# Editing a nanobody against a Pontiella MJ1316 domain

A tryptophan projects from a helix of the MJ1316 RNA cyclic group end recognition domain-containing protein of Pontiella, offering a broad aromatic surface to a binder, here a nanobody. All structures and binding effects below came from computation, not measurement.

Target sequence: METIQQLLNRIRWDENFGRGDFTVGIYDRVKDAVEFQPLENLKQENGNHFSFTVCMEGEIVTIPFHRIRAVRKNGETIWQR

Starting nanobody: QVQLVESGGGLVQAGDSLRLSCAASGRSISDYDMAWFRQAPGKEREFVAAIDSSGSLTYYADSVRGRFTISKDNAKNTVNLRMNSLKSEDTAIYYCAALDASKPRWGISESDMDYWGQGTQVTVSS

Here is the predicted structure of the unmutated complex.
Amino acid sequence: METIQQLLNRIRWDENFGRGDFTVGIYDRVKDAVEFQPLENLKQENGNHFSFTVCMEGEIVTIPFHRIRAVRKNGETIWQR
Amino acid sequence: QVQLVESGGGLVQAGDSLRLSCAASGRSISDYDMAWFRQAPGKEREFVAAIDSSGSLTYYADSVRGRFTISKDNAKNTVNLRMNSLKSEDTAIYYCAALDASKPRWGISESDMDYWGQGTQVTVSS
Repeated sequence: METIQQLLNRIRWDENFGRGDFTVGIYDRVKDAVEFQPLENLKQENGNHFSFTVCMEGEIVTIPFHRIRAVRKNGETIWQR
Repeated sequence: QVQLVESGGGLVQAGDSLRLSCAASGRSISDYDMAWFRQAPGKEREFVAAIDSSGSLTYYADSVRGRFTISKDNAKNTVNLRMNSLKSEDTAIYYCAALDASKPRWGISESDMDYWGQGTQVTVSS
């Protein structure tokens, strides 16, 4: 099975596969729940393969990639752990 | 502001290997995702291979996967494409391109690339 980093890299570079509405399910430790948001909200820092940033309620939050639990393309789950 | 210059193209026979190099100047390639594209006569430019800013994540078009290898040499500020088992279908002008690694882009196409080289011709005879 692809790693999350390999999947995101494929979405980035494969023009046909990467077309569509992608959402990522991120585990929220406080709510003990997976919450989905658009992939476009995730920002990758140069060379950082361990974490990403996302704006949540006006704050920039750093989240480890291992907290990504699912990825959906056009509403269909294409990857999960 | 990065300047890209490709080299290493030429005329080879089917089954041969060839190594392309893309020399970058003005900025470090560590700031960019780098890619190779190619354009065959009468066709649109197509994606070949990409390597992320760190040099550790690569992606290949299906047509070249297993035959081509992209790599970075940060010390020389170059990106390389080793092409093995060349076919006549690989005949094209090969372009090096750069994308600022900080940009969140999904479904990358040639129109998204920030900088381009002038290209180097690869011709594979049967």

Residues are numbered sequentially along each chain, not by an antibody scheme. The starting nanobody, the first lead, surrounded that tryptophan, Trp13, with Asp33, Ala35, Phe47, Ala50, Tyr59, Ile108 and Met113.

## Around the target's Arg12

The first edit, D33N, changed a CDR1 aspartate that formed a salt bridge with the target's Arg12 and rested against Trp13. The predicted binding verdict was strongly unfavorable. No reliable pose emerged. Asparagine keeps the shape but drops the charge, so attraction to the arginine probably helped position this design.

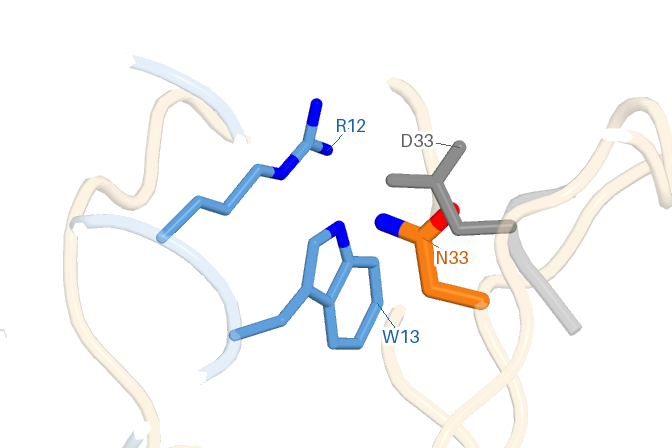
D33N beside Arg12 and Trp13, with the old side chain gray, the new one orange and target residues blue. The close-ups each come from a single predicted structure, whose polar contacts are dashed; the text counts only contacts that most of the models share.

G107Q replaced a CDR3 glycine whose backbone hydrogen-bonded to that of the target's Ile11 and Arg12. Binding probably improved, and this variant became the current lead. Gln107 reached the target's Gly18, while the binder's Arg105 and Trp106 took over backbone bonding to Arg12. The loop seems to have resettled profitably, although Asp33 lost its salt bridge.

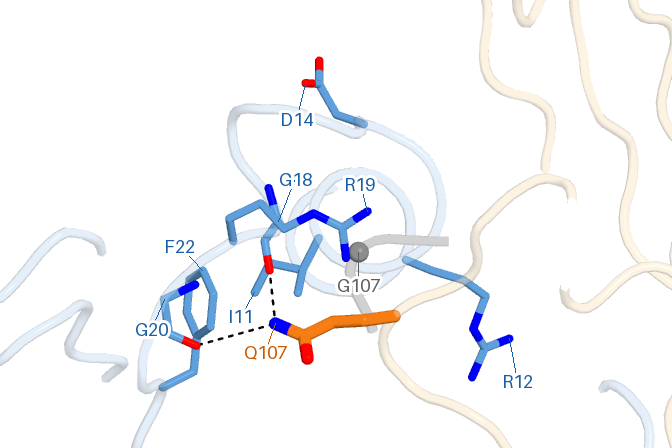
G107Q with the target's Ile11, Arg12, Gly18 and Phe22.

## The CDR2 and CDR3 contact patches

S56H/Y59I altered CDR2, where Ser56 hydrogen-bonded to the target's His49, and Tyr59 lay against the target's Arg10, Trp13 and Asp14, bonding to the last. Predicted affinity fell sharply. The complex could not be modelled with confidence. Losing the flat ring may have removed an anchor, though the bulkier histidine could also be responsible.

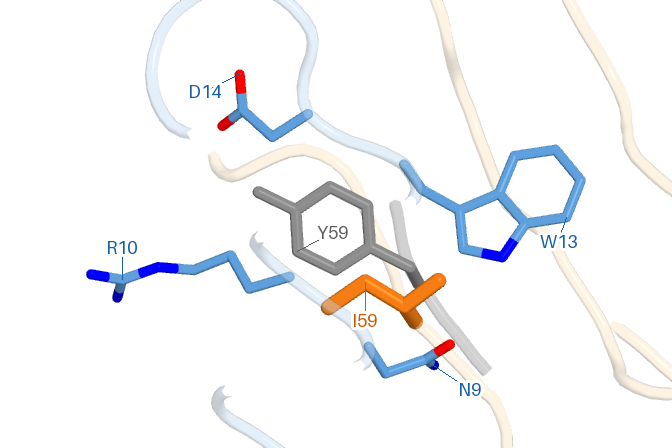
Y59I with the target's Asn9, Arg10, Trp13 and Asp14.

S56G/W106F changed the same serine along with CDR3's Trp106, which contacted the target's Leu8, Arg12, Leu39, Leu42 and Gln44 and hydrogen-bonded to the backbone of Leu39 and Leu42. The modelled interaction suffered. Gly56 made no lasting contact, and Phe106 retained only the leucines, so either edit could have contributed.

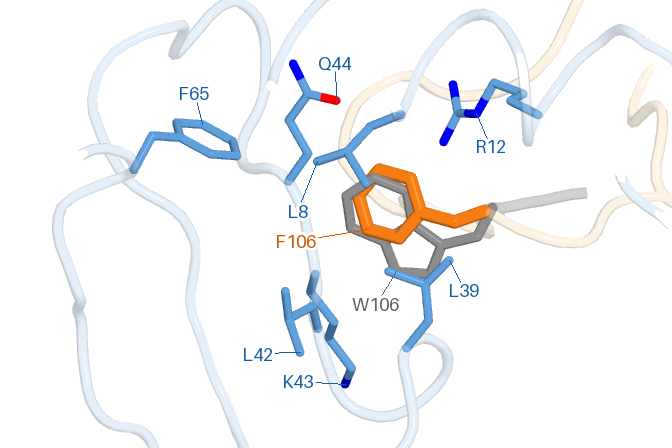
W106F, from S56G/W106F, near the target's Leu8, Leu39 and Leu42.

W106F was then tried alone in that leucine-lined pocket. Binding was predicted to be weaker than for the current lead. Phe106 kept most of the nonpolar contacts but, lacking the indole NH, lost the bonds to the backbone of the target's Leu39 and Leu42. In this version of the loop, that loss apparently went uncompensated, even with the binder's Asp33 salt bridge restored.

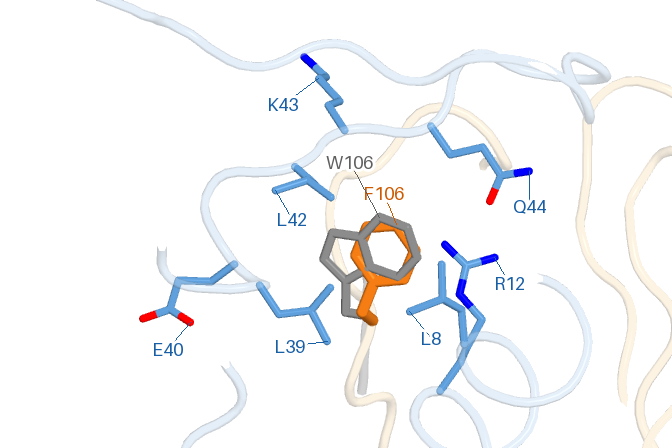
W106F alone among the target's Leu8, Leu39, Leu42 and Gln44.

S53V/L57W returned to CDR2, where Ser53 hydrogen-bonded to the target's Asn46 and Gly47, and Leu57 touched its Asn9 and His49. Binding was expected to be greatly reduced. Val53 touched Asn46 without bonding, and Trp57 met the target's Gln5 and bonded to His49. The binder's Ser56, Thr58 and Tyr59 lost hydrogen bonds, suggesting that the added bulk displaced a polar network.

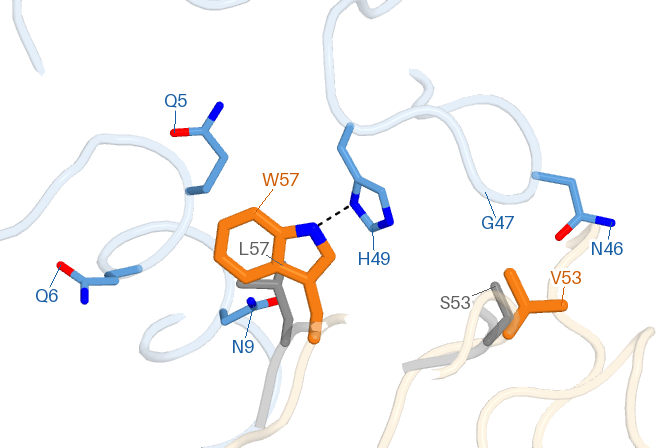
S53V/L57W with the target's Gln5, Asn9, Asn46 and His49.

W106V/S109Y changed the pocket tryptophan and a CDR3 serine with no consistent target contact. The computed verdict was unfavorable. Val106 touched the target's Glu40 instead of the leucines, and Tyr109 merely grazed its Arg19. Valine was probably too short for the pocket, and the tyrosine offered little in return.

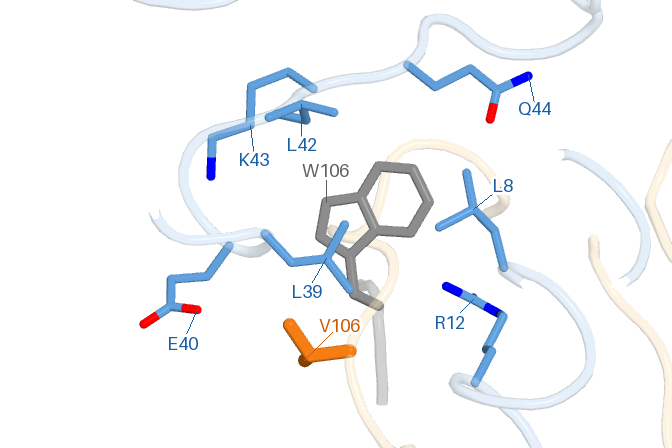
W106V with the target's Leu8, Leu39, Glu40 and Leu42.

P104R replaced a CDR3 proline that only brushed the target's Lys43. Binding probably persisted unchanged, and the edit was not kept. Arg104 lay against the target's Arg12, where added contact may have been offset by repulsion between like charges.

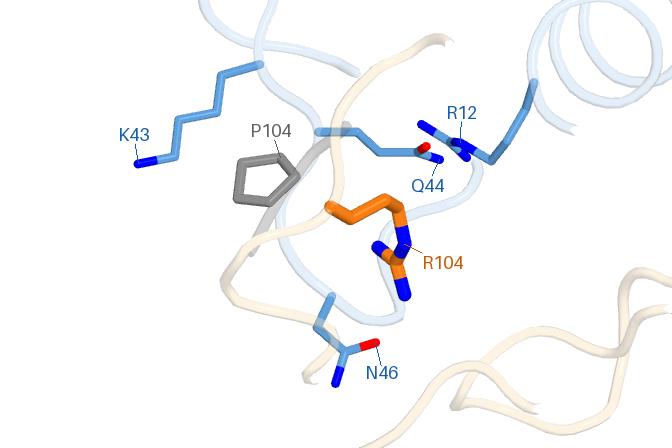
P104R with the target's Arg12, Lys43, Gln44 and Asn46.

Y59W enlarged the binder ring that sat against the target's Arg10, Trp13 and Asp14. Predicted affinity dropped steeply. No dependable pose was found. Aromatic character alone was evidently insufficient, perhaps because the double ring did not fit this stretch of helix.

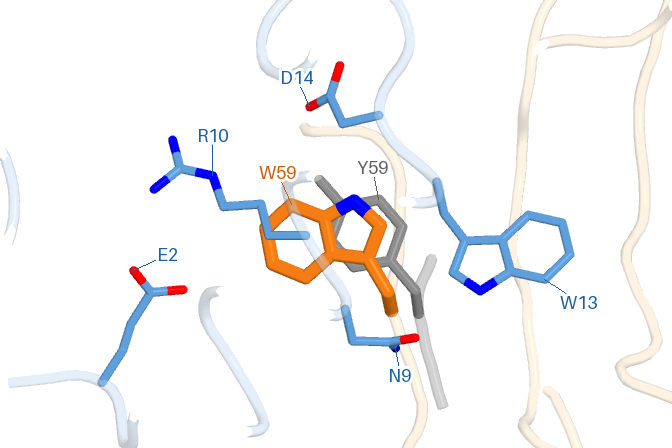
Y59W with the target's Asn9, Arg10, Trp13 and Asp14.

## CDR3 along the target's Lys43 to Asn46 loop

L99I/K103E changed two CDR3 residues, neither in steady contact with the target. The modelled interaction benefited, and the variant became the current lead. The new side chains made no steady contact either, but the binder's Pro104 gained contact with the target's Gln44, and Gln107 moved from the target's Gly18 to Ile11. The contacts do not explain the gain well; loop shape or a better charge match with the nearby Lys43 might.

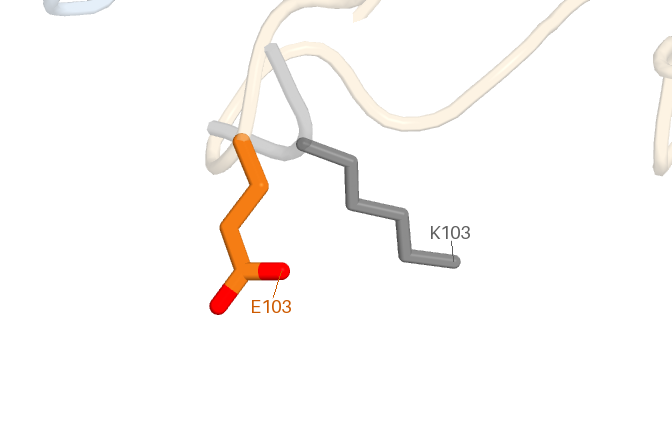
K103E, with no target residue close enough to be drawn.

W106F/S111R changed the pocket tryptophan, which now also touched the target's Phe65, and a CDR3 serine without a lasting contact. Binding was predicted to be much weaker than for the current lead. Phe106 touched only the target's Leu39 and Glu40, Arg111 found no steady partner, and the binder's Ser56 and Leu57 lost the target's His49. The ring seems to have slipped partly out of the pocket.

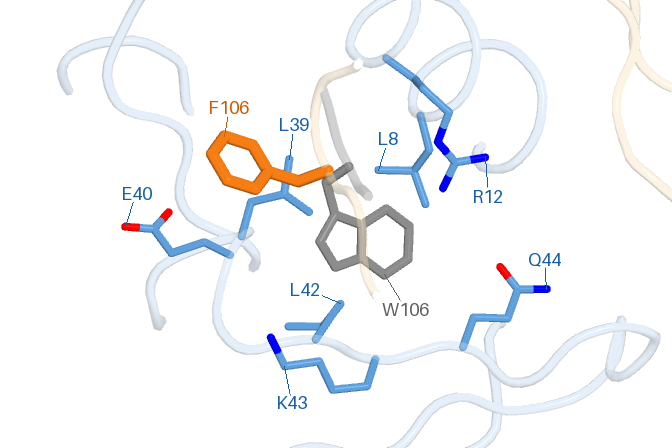
W106F, from W106F/S111R, near the target's Leu39, Glu40 and Leu42.

P104R/W106F paired the same pocket edit with replacement of the proline, which now lay along the target's Gln44, Glu45 and Asn46. Binding was expected to be greatly enhanced, and this became the current lead. Arg104, though still near the target's Arg12, hydrogen-bonded to its Gln44 through both backbone and side chain. Phe106 nestled among the target's Leu8, Leu39, Leu42, Lys43, Gln44 and Phe65.

Neither edit had helped alone on the earlier lead. Arginine supplies a backbone NH that proline lacks, and the resulting bonding may have seated the smaller ring, possibly aided by L99I/K103E.

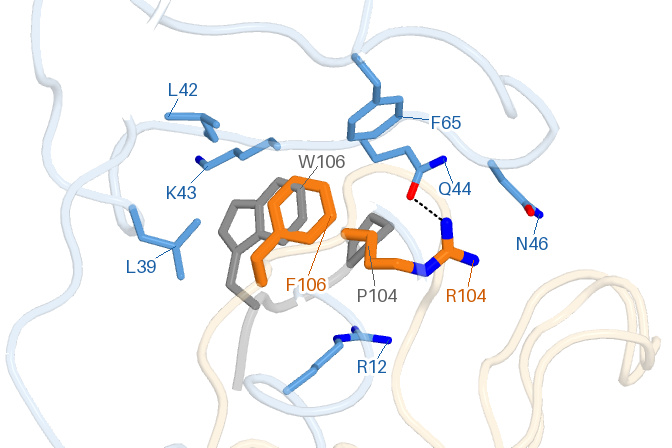
P104R/W106F with the target's Arg12, Leu39, Leu42, Gln44 and Phe65.

E103K/M113L changed CDR3's Glu103, now against the target's Lys43, and Met113, which rested on the target's Trp13. The predicted verdict was strongly unfavorable. Lys103 held no steady contact, and Leu113 scarcely reached Trp13. Charge repulsion and poorer coverage of the tryptophan were both plausible causes.

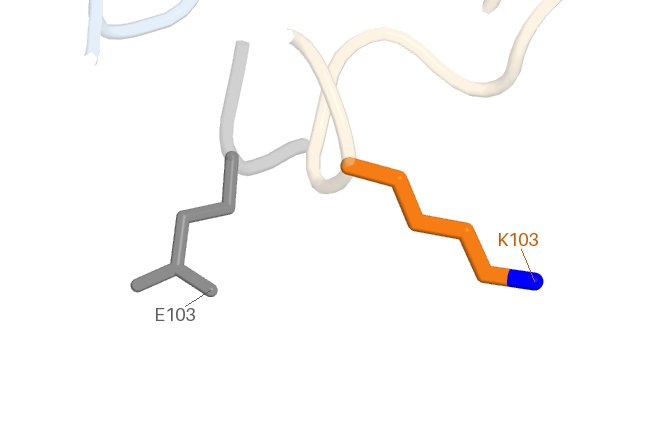
E103K, with the old binder laid onto the new pose and no target residue close enough to be drawn.

D31T/A101N changed CDR1's Asp31, which grazed the target's Asn46, and CDR3's Ala101, which fitted against Asn46 and shared a backbone hydrogen bond with it. Binding probably deteriorated greatly. Thr31 lost contact, Asn101 only skimmed Asn46, and the binder's Ser30 lost its bond there. This close backbone approach may leave little room for a larger side chain.

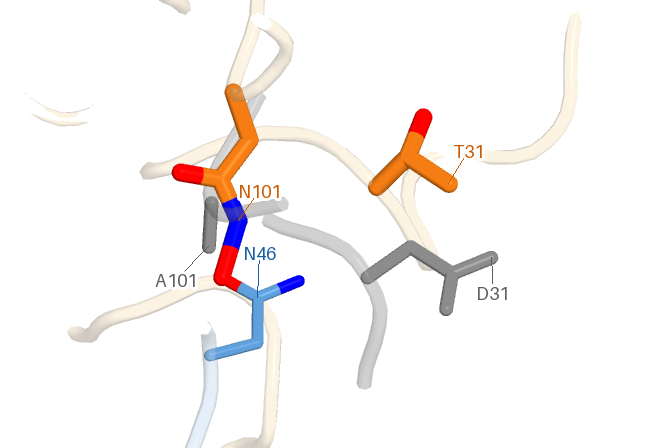
D31T/A101N around the target's Asn46.

## The face of the target's helix

D33W/I99Y changed Asp33, again salt-bridged to the target's Arg12, and Ile99, which lightly touched Arg12 and Trp13. Predicted affinity fell sharply. Trp33 lay against both target residues, Tyr99 made no steady contact, and the binder's Phe47 and Ala101 lost backbone bonds to the target. Extra bulk apparently could not replace the charge pair and may have shifted the binder.

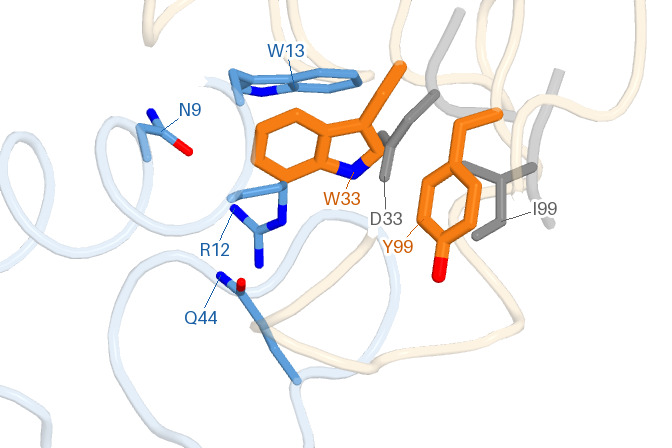
D33W/I99Y with the target's Asn9, Arg12, Trp13 and Gln44.

Y59F removed the hydroxyl from the binder tyrosine that hydrogen-bonded to the target's Asp14. The modelled interaction was essentially unaffected, and the lead stayed as it was. Phe59 lost that bond but still lay against the target's Arg10, Trp13 and Asp14, suggesting that the ring's fit mattered more than its hydroxyl.

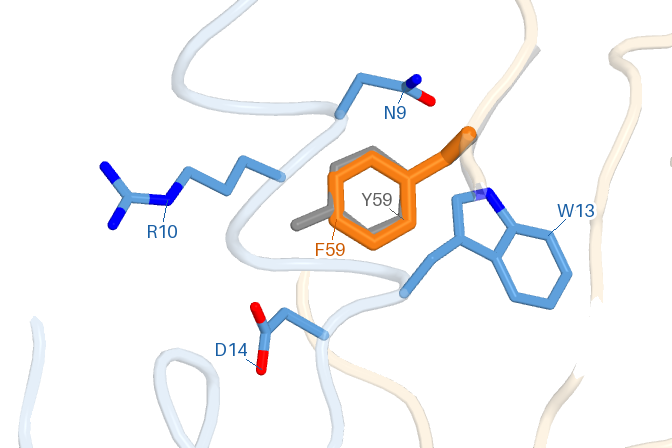
Y59F with the target's Asn9, Arg10, Trp13 and Asp14.

## The interface as a whole

The best design carried L99I/K103E/P104R/W106F/G107Q, all in CDR3. It had a confidently modelled interface and was predicted to bind far better than the starting nanobody.

Final nanobody: QVQLVESGGGLVQAGDSLRLSCAASGRSISDYDMAWFRQAPGKEREFVAAIDSSGSLTYYADSVRGRFTISKDNAKNTVNLRMNSLKSEDTAIYYCAAIDASERRFQISESDMDYWGQGTQVTVSS

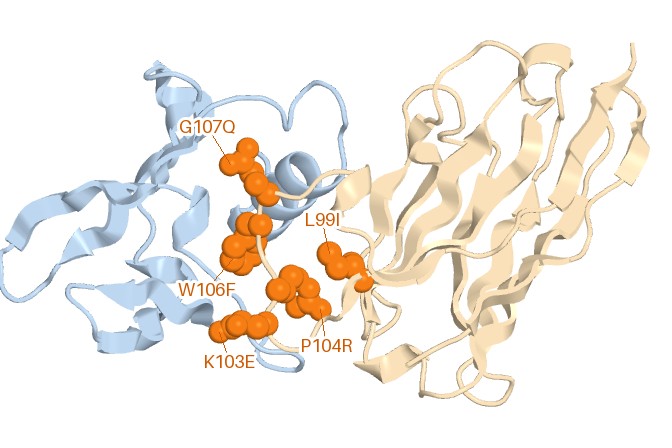
The final complex, with the target pale blue, the binder pale orange and side chains that differ from the start as orange spheres.

Around the target's Trp13, the predictions favor a snug nonpolar surround, including the binder's Phe47, Ile108 and Met113, with tyrosine or phenylalanine at binder position 59. They favor aspartate at binder position 33, facing the target's Arg12, and glutamine at 107, reaching the target's Gly18, Gly20 and Phe22.

The target's leucine pocket prefers an aromatic residue at binder position 106. Phenylalanine was favored only alongside Arg104, bonded to the target's Gln44, in a loop also carrying Ile99 and Glu103; otherwise tryptophan fared better. Near the target's Asn46, the predictions favor keeping the binder's small Ser53 and Ala101.

They argue against neutralizing binder position 33, enlarging the ring at 59 or crowding CDR2. On evidence from paired edits, they also disfavor isoleucine at 59, valine at 106 and lysine at 103 beside the target's Lys43.